Q: A leucine near the start of a target helix rests against the light chain of this antibody Fv. The target is a bacterial DnaA N-terminal domain-containing protein.

Target: MSSESSKGNNPVLWEKLLNELEDKLQLGLLDRLRRVAAYHFEGDILILEPGTDQDREYFKGKAINQTLRLFAEKVAKVEKVRID

Starting antibody: VH: DVQLQESGPSLVKPSQTLSLTCSVTGDSIDILNMSWIRKFPGNRLEYMGYVLGGGLTDYNPSLKSRISITRDTSKNQYYLDLNSVTTEDTATYYCANFSLRYWGQGTLVTVSA VL: DIVLTQSPATLSVTPGNSVSLSCRASQSSVVKTHWYQQKSHESPRLLIKYDDKLASGIPSRFSGSGSGTDFTLSINSVETEDFGMYFCQQDDGDLVTFGGGTKLEIK

The predicted pose of the binder on its target:
């Protein structure tokens, strides 16, 4: 059982997303995804609460946000990723 | 699986533009975002920059005035242009995907009069 | 900007002995350190990710440690296939920084 199961509303889909991304993302991006404080799938939106303020600024970067959105769409069929 | 292949001239004269091509095959998501890296004769690696699927780029500040990384999605090709080269640009040039998981074999470019 | 300084520049070792390679970051270690191996005529290969995690398919004789500004790659009982270049790497925003490298060679 993943230590991530209590952080959000769909641990199966979250684990699928992370597993599909394991060798596709920049290592720093994947590390920050694994340490989010919370995640939440709401309809076609994935909402992420970053682990730190530094991680928040990283996720809001244009290149990183575009990359994350594209991968989440392909794996989890969401249209948007929102950083809270 | 993912394959990356660099191509271009092996010899470039000083003051000219070094132009390289990275030809890619593989799953579209693995080859969507691409980077260029070079290895100098003293074995030092330098990350040069990237281009994303949407066309966004960012470059190593030391190269920013001379470098351009572009793509042609219809050909699955990514390009490196480095302007105004000097002998200090002699290196083995690699393309790699954004995760640095997949690398080309590298191509040696010598800058010499 | 982060500078990664690797030492020694060259390390000679007899197969069967163990070695440690050093990487020092110029700034705080809030960013994790990764290690790559590059053998002659090959592309770099990821060995260690996130300071101390083995990458997939990497033998357990490789290990990583460190915190702060000081990071170490250790090879227990060096084998002949291990000779080559070793680089530490950290992410610097969207870009990456590599260390200067350590050449591991046969004694």

Numbering each chain sequentially, what surrounds that leucine?

A: That is target L27, contacted by light-chain H34, L46 and Y50. The heavy chain covers the preceding target loop, D23 to Q26, and helical residues between K62 and K74. All structures and binding effects here are predicted rather than measured, and may be mistaken.

Q: What does a trial of heavy-chain S99Y + light-chain Y50R + light-chain D91H do?

A: It is predicted to be severely damaging. The original side chains hydrogen-bond to the target backbone at D23, L27 and G28, respectively. Their replacements may not fit there, but the variant has no reliable pose to confirm this.

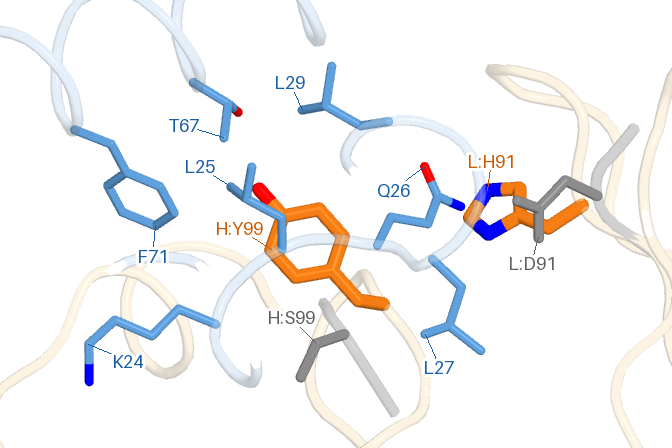
Heavy-chain S99Y and light-chain D91H are overlaid on the earlier pose near target K24 to L27, with old side chains gray, new ones orange and target residues blue. These views use one predicted model apiece and draw its polar contacts as dashes; some don't hold up in repeat predictions, and the text doesn't count them.

Q: And heavy-chain G54F + heavy-chain L56Q + light-chain Y50R?

A: Binding is predicted to weaken greatly, and the antibody's placement is uncertain. Both trials remove the light-chain tyrosine that lies against target L27 and D31. That makes Y50R a suspect, though the heavy-chain mutations near target K62 and Q66 could also contribute.

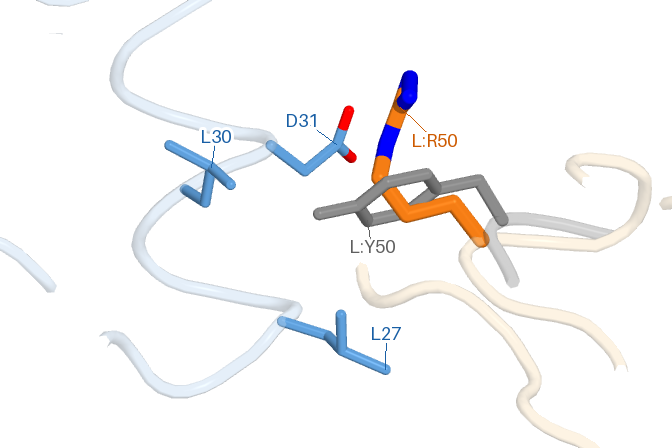
Light-chain Y50R is overlaid on the earlier pose beside target L27, L30 and D31.

Q: What about heavy-chain I29W + heavy-chain L56W + light-chain H34M?

A: The modelled interface deteriorates sharply, leaving no dependable pose. Heavy-chain I29 sits against target K24, F71 and K74, where tryptophan may be too large, but the residues touching target K62 and L27 change too.

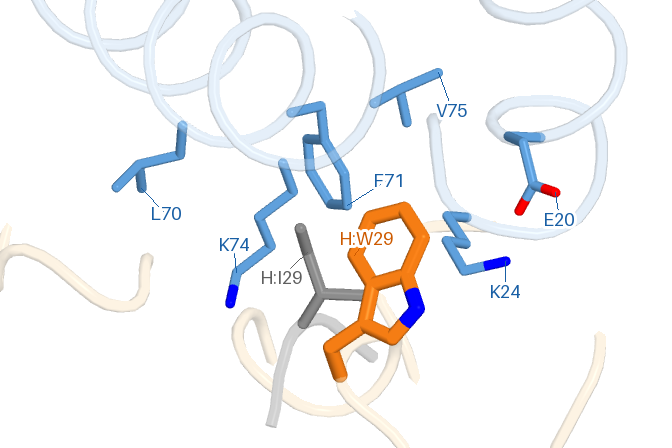
Heavy-chain I29W is shown with target K24, F71 and K74.

Q: How does heavy-chain I29S + heavy-chain F98G + light-chain S29T fare?

A: It is predicted to strengthen binding greatly and becomes the working design. Heavy-chain S29 trades packing for a hydrogen bond to target K74. Heavy-chain G98 only grazes the loop where phenylalanine met target Q26, while neighboring heavy-chain N97 gains a hydrogen bond to the target D23 backbone. Less bulk may let the loops settle, although no mutation is isolated. Light-chain position 29 makes no lasting contact either way.

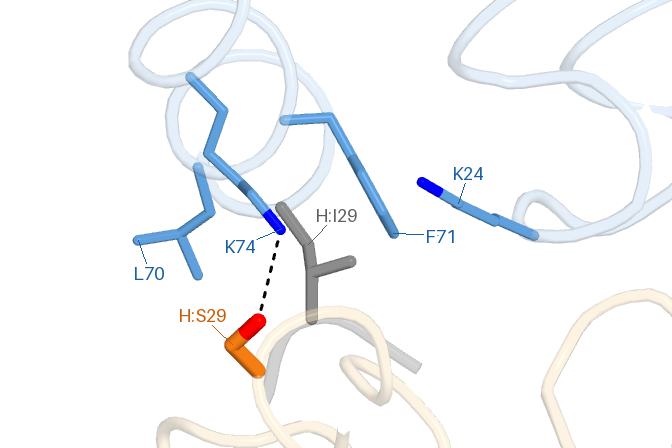
Heavy-chain I29S is shown with target K24, F71 and K74.

Q: From there, what does heavy-chain L52V do?

A: The modelled interface improves, and the mutation joins the working design. Leucine touches target A63, whereas valine also reaches Q66 and T67. Heavy-chain N33 and G54 gain hydrogen bonds to target Q26 and Q66, respectively, though some light-chain contacts disappear. The shorter side chain probably seats its loop better against the helix.

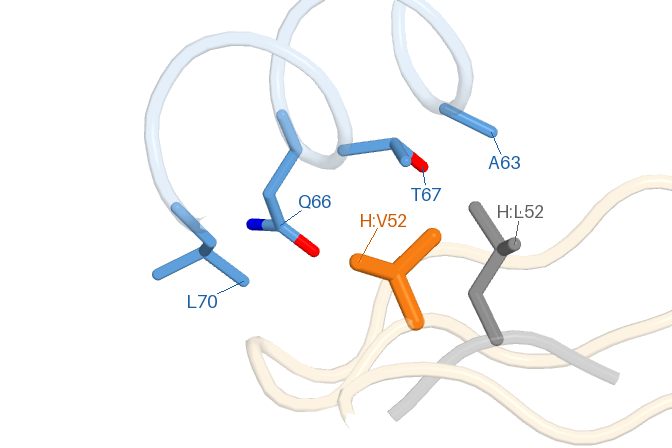
Heavy-chain L52V appears beside target A63, Q66 and T67.

Q: What happens with heavy-chain G98L + light-chain H34Y + light-chain D91L?

A: A large loss of binding is predicted, with no trustworthy pose. The mutations may crowd the target from K24 to G28, and leucine cannot reproduce the hydrogen bond from light-chain D91 to the target G28 backbone.

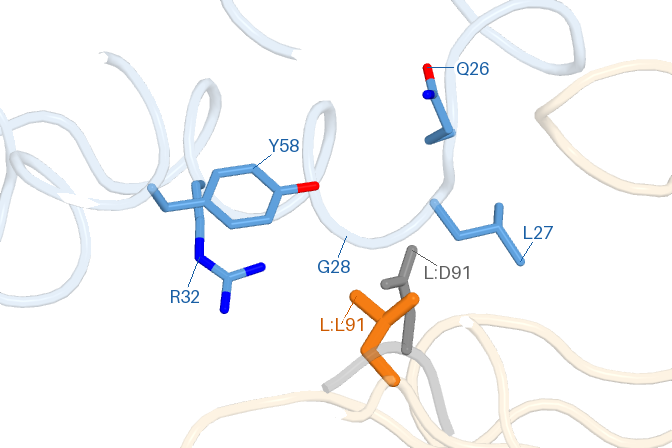
Light-chain D91L is overlaid on the earlier pose near target Q26, L27 and G28.

Q: And light-chain V30D + V31A + D94A?

A: The set is predicted to be tolerated, with no gain, so it is not kept. Light-chain D30 forms salt bridges with target R32 and R35, perhaps offset by repulsion from target D55. The alanines replace residues with little or no contact.

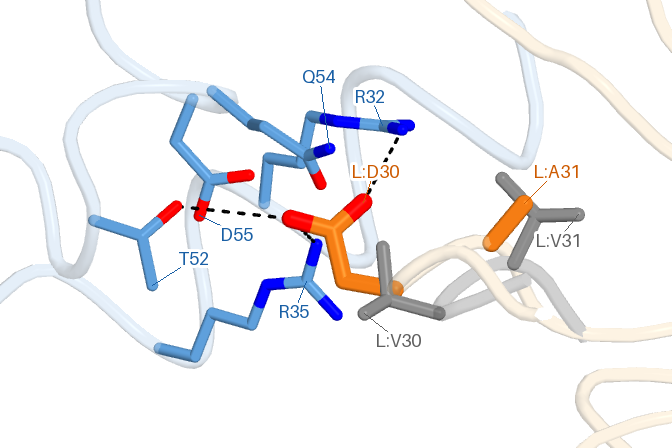
Light-chain V30D and V31A appear with target R32, R35 and D55.

Q: What of heavy-chain L32E + heavy-chain V52L + light-chain K32Y?

A: This is predicted to be highly damaging, and the pose is unresolved. It puts charge where leucine met target L70 and F71, reverses the valine substitution, and removes the lysine paired with target D31. Any of these could matter.

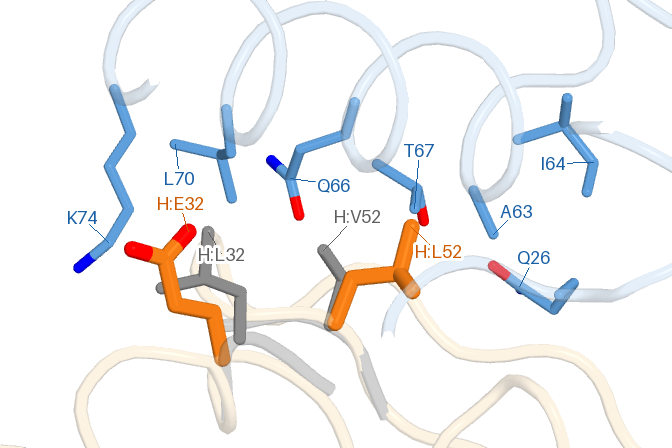
Heavy-chain V52L and L32E are overlaid on the earlier pose near target A63, T67 and L70.

Q: How about heavy-chain Y50A + heavy-chain G55K + light-chain S56Y?

A: Binding is predicted to weaken. Alanine loses the tyrosine's contact with target A63, and the heavy-chain backbone at positions 54 to 56 loses its hydrogen bonds to target Q66. Lysine may disfavor a turn that glycine allows. Light-chain Y56 makes no sustained contact.

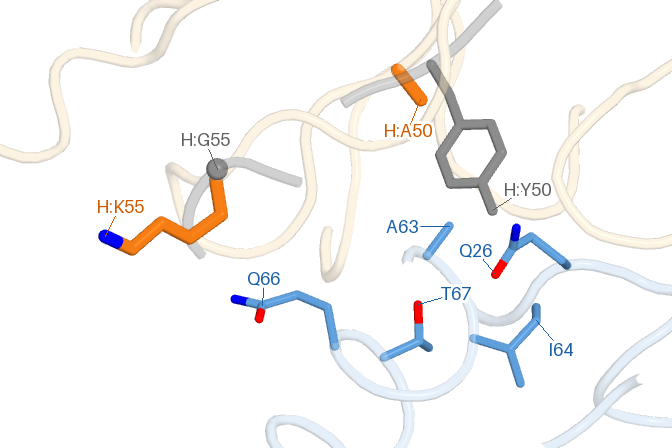
Heavy-chain Y50A and G55K are shown with target A63 and Q66.

Q: What does heavy-chain L32D do alone?

A: The modelled interface deteriorates greatly. Aspartate still touches target F71 but loses L70, and contacts elsewhere with target T67, D31 and L27 go too. A short, charged side chain seems poorly suited to this hydrophobic patch, which also fits the earlier glutamate trial.

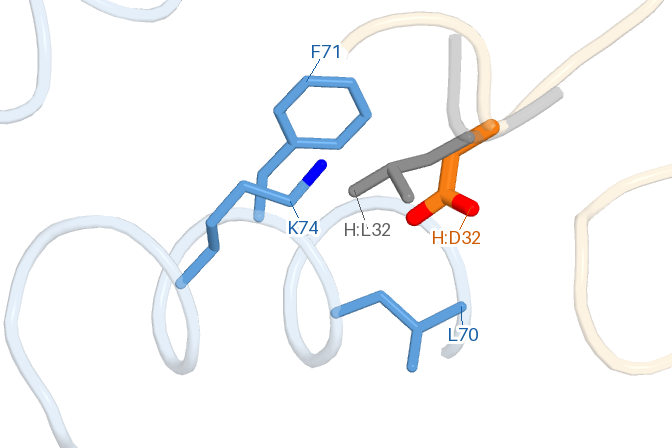
Heavy-chain L32D appears beside target L70, F71 and K74.

Q: And heavy-chain N33L?

A: Predicted binding is essentially unchanged, so the working design keeps asparagine. Leucine exchanges a hydrogen bond to target Q26 for packing against Q26 and T67, apparently an even trade.

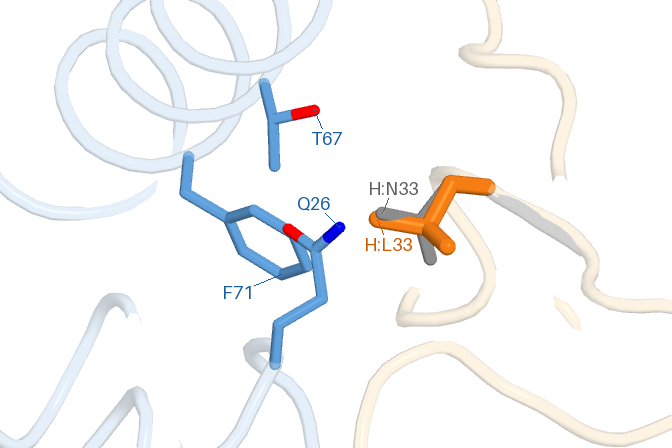
Heavy-chain N33L is shown with target Q26, T67 and F71.

Q: What comes of heavy-chain G53F?

A: It is predicted to be tolerated but is not carried forward. The ring rests on target L70 and K74, where glycine only brushed L70. Heavy-chain S29 loses its hydrogen bond to target K74, possibly cancelling the benefit.

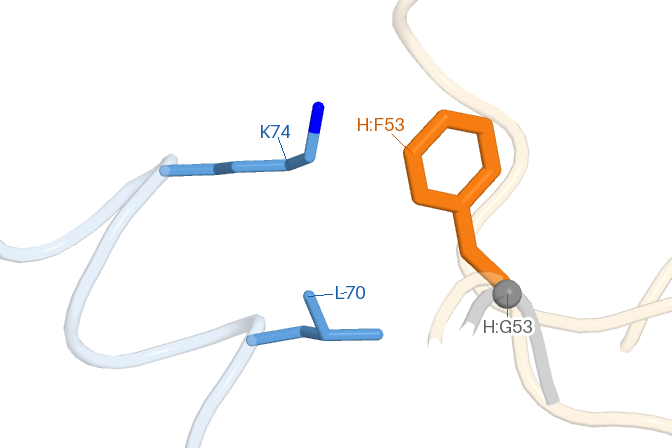
Heavy-chain G53F appears beside target L70 and K74.

Q: What about heavy-chain N33D + heavy-chain S99D + light-chain Y50N?

A: These are predicted to weaken binding drastically, and no clear pose emerges. The original residues hydrogen-bond to target Q26, D23 and L27, respectively. Aspartate at heavy-chain 99 cannot donate serine's hydrogen bond and may repel target D23, though its share of the loss is unknown.

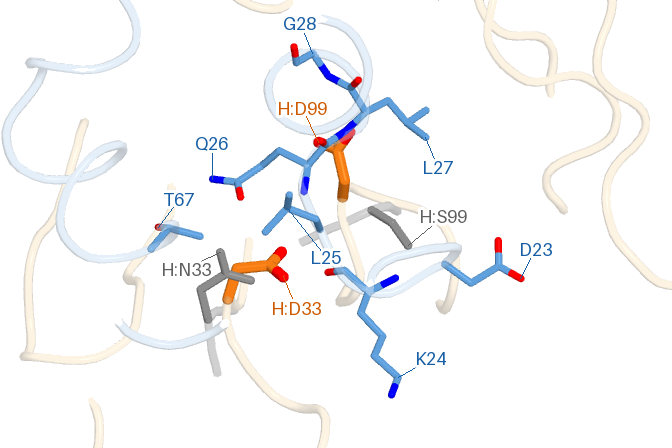
Heavy-chain S99D and N33D are overlaid on the earlier pose near target D23, K24 and Q26.

Q: And heavy-chain G55N + light-chain V30S + light-chain Y50S?

A: The modelled interface holds level, and the working design stays. Light-chain S50 gives up target L27 but hydrogen-bonds to D31, while light-chain S30 bonds to target R35. Heavy-chain N55 lacks glycine's bond to target Q66, but heavy-chain G53 gains one. Neither the tyrosine nor that glycine appears indispensable in this combination.

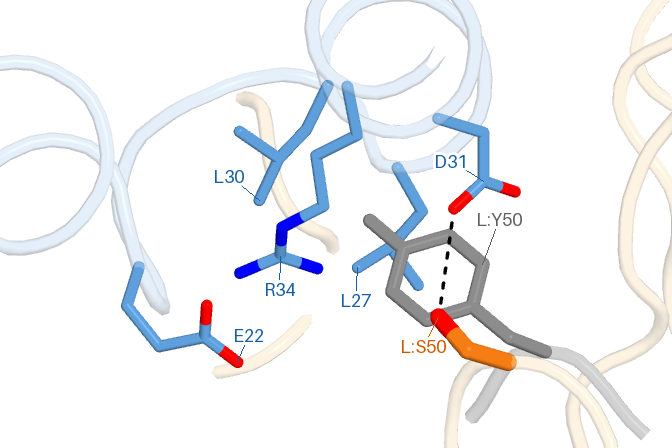
Light-chain Y50S is shown with target L27, L30 and D31.

Q: What does light-chain K49G do?

A: It is predicted to be very damaging. This framework lysine forms salt bridges with target E22 and D23 and lies against L27. Glycine does neither, suggesting that charge, reach or both matter here.

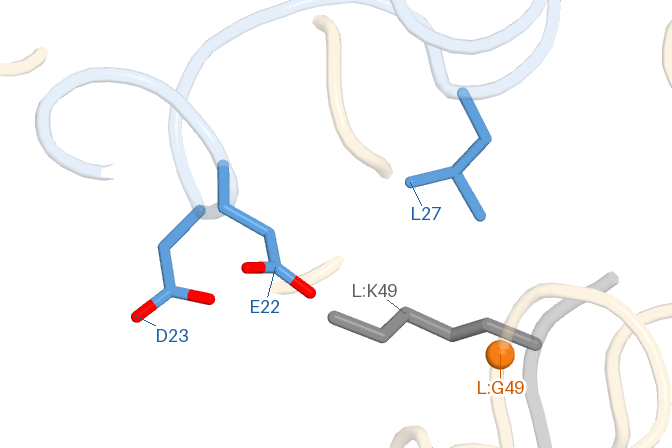
Light-chain K49G appears with target E22, D23 and L27.

Q: How does heavy-chain Y50A + heavy-chain G53N + light-chain V30D fare?

A: The predicted effect is neutral, and nothing is kept. Light-chain D30 again pairs with target R35 near D55, heavy-chain N53 skims target L70, and heavy-chain A50 loses target A63. Heavy-chain Y50A may therefore not explain the earlier decline, unless its partners compensate here.

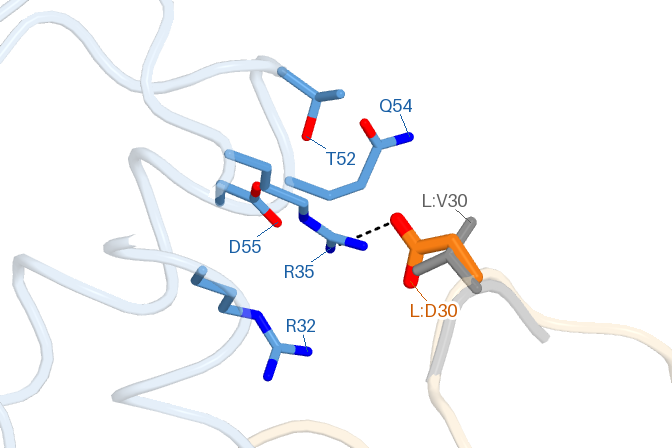
Light-chain V30D is shown with target R32, R35 and D55.

Q: And heavy-chain D30E + heavy-chain G98E + light-chain D91L?

A: Predicted binding falls steeply, without a credible pose. Heavy-chain E30 keeps the charge that paired with target K24, but heavy-chain E98 adds bulk and charge beside the target loop. Light-chain L91 again removes the group bonded to target G28. Their effects cannot be separated.

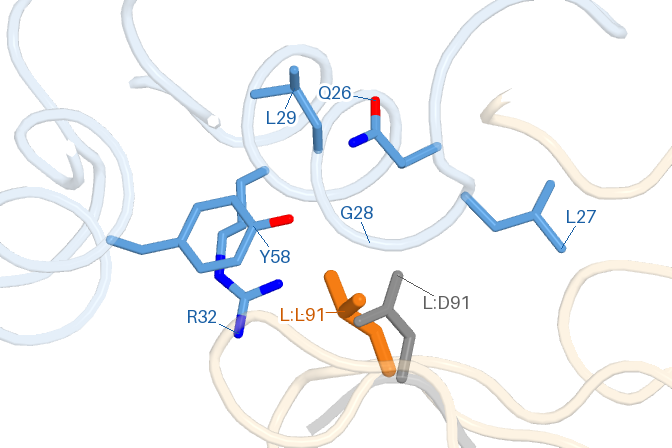
Light-chain D91L is overlaid on the earlier pose near target Q26, G28 and R32.

Q: What about heavy-chain Y50L + V52I + R101Y?

A: The modelled interface deteriorates. Heavy-chain L50 loses target A63, heavy-chain I52 loses target T67, and heavy-chain Y101 touches target D23 without arginine's salt bridge. Some backbone hydrogen bonds to target Q66 and K24 also vanish, so the cost may be shared.

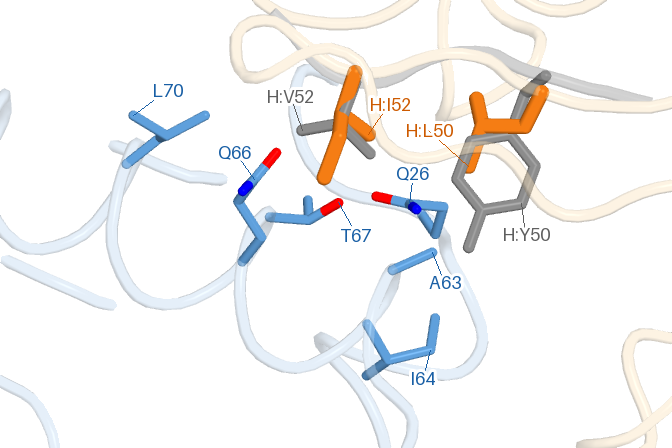
Heavy-chain V52I and Y50L appear with target Q26, A63, Q66 and T67.

Q: Which design is best overall?

A: The working design with heavy-chain I29S + L52V + F98G and light-chain S29T, which is predicted to bind far better than the start, in a confidently modelled pose.

Its sequence: VH: DVQLQESGPSLVKPSQTLSLTCSVTGDSSDILNMSWIRKFPGNRLEYMGYVVGGGLTDYNPSLKSRISITRDTSKNQYYLDLNSVTTEDTATYYCANGSLRYWGQGTLVTVSA VL: DIVLTQSPATLSVTPGNSVSLSCRASQSTVVKTHWYQQKSHESPRLLIKYDDKLASGIPSRFSGSGSGTDFTLSINSVETEDFGMYFCQQDDGDLVTFGGGTKLEIK

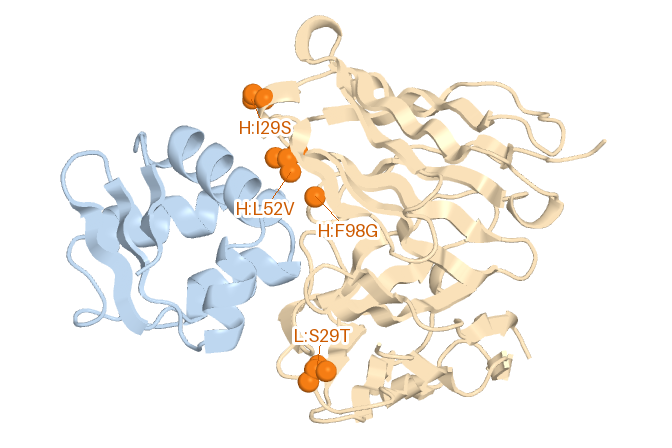
The whole complex shows the target in pale blue and the antibody in pale orange, with side chains that differ from the start as orange spheres.

Q: What does this target want from a binder?

A: Single mutations give the clearest guidance. The predictions favor a hydrophobic heavy-chain L32 against target L70 and F71, a compact heavy-chain V52 against target A63, Q66 and T67, and a long, positive light-chain K49 beside target E22, D23 and L27.

With less certainty, combined mutations favor small residues at heavy-chain 29 and 98, hydrogen bonds from heavy-chain S99 and light-chain D91 to the target backbone, and a positive heavy-chain R101 near target D23. The predictions argue against acid on the hydrophobic patch, stripping the framework lysine, or crowding the target loop. Extra contacts from heavy-chain 53 or light-chain 30 bring no evident predicted gain.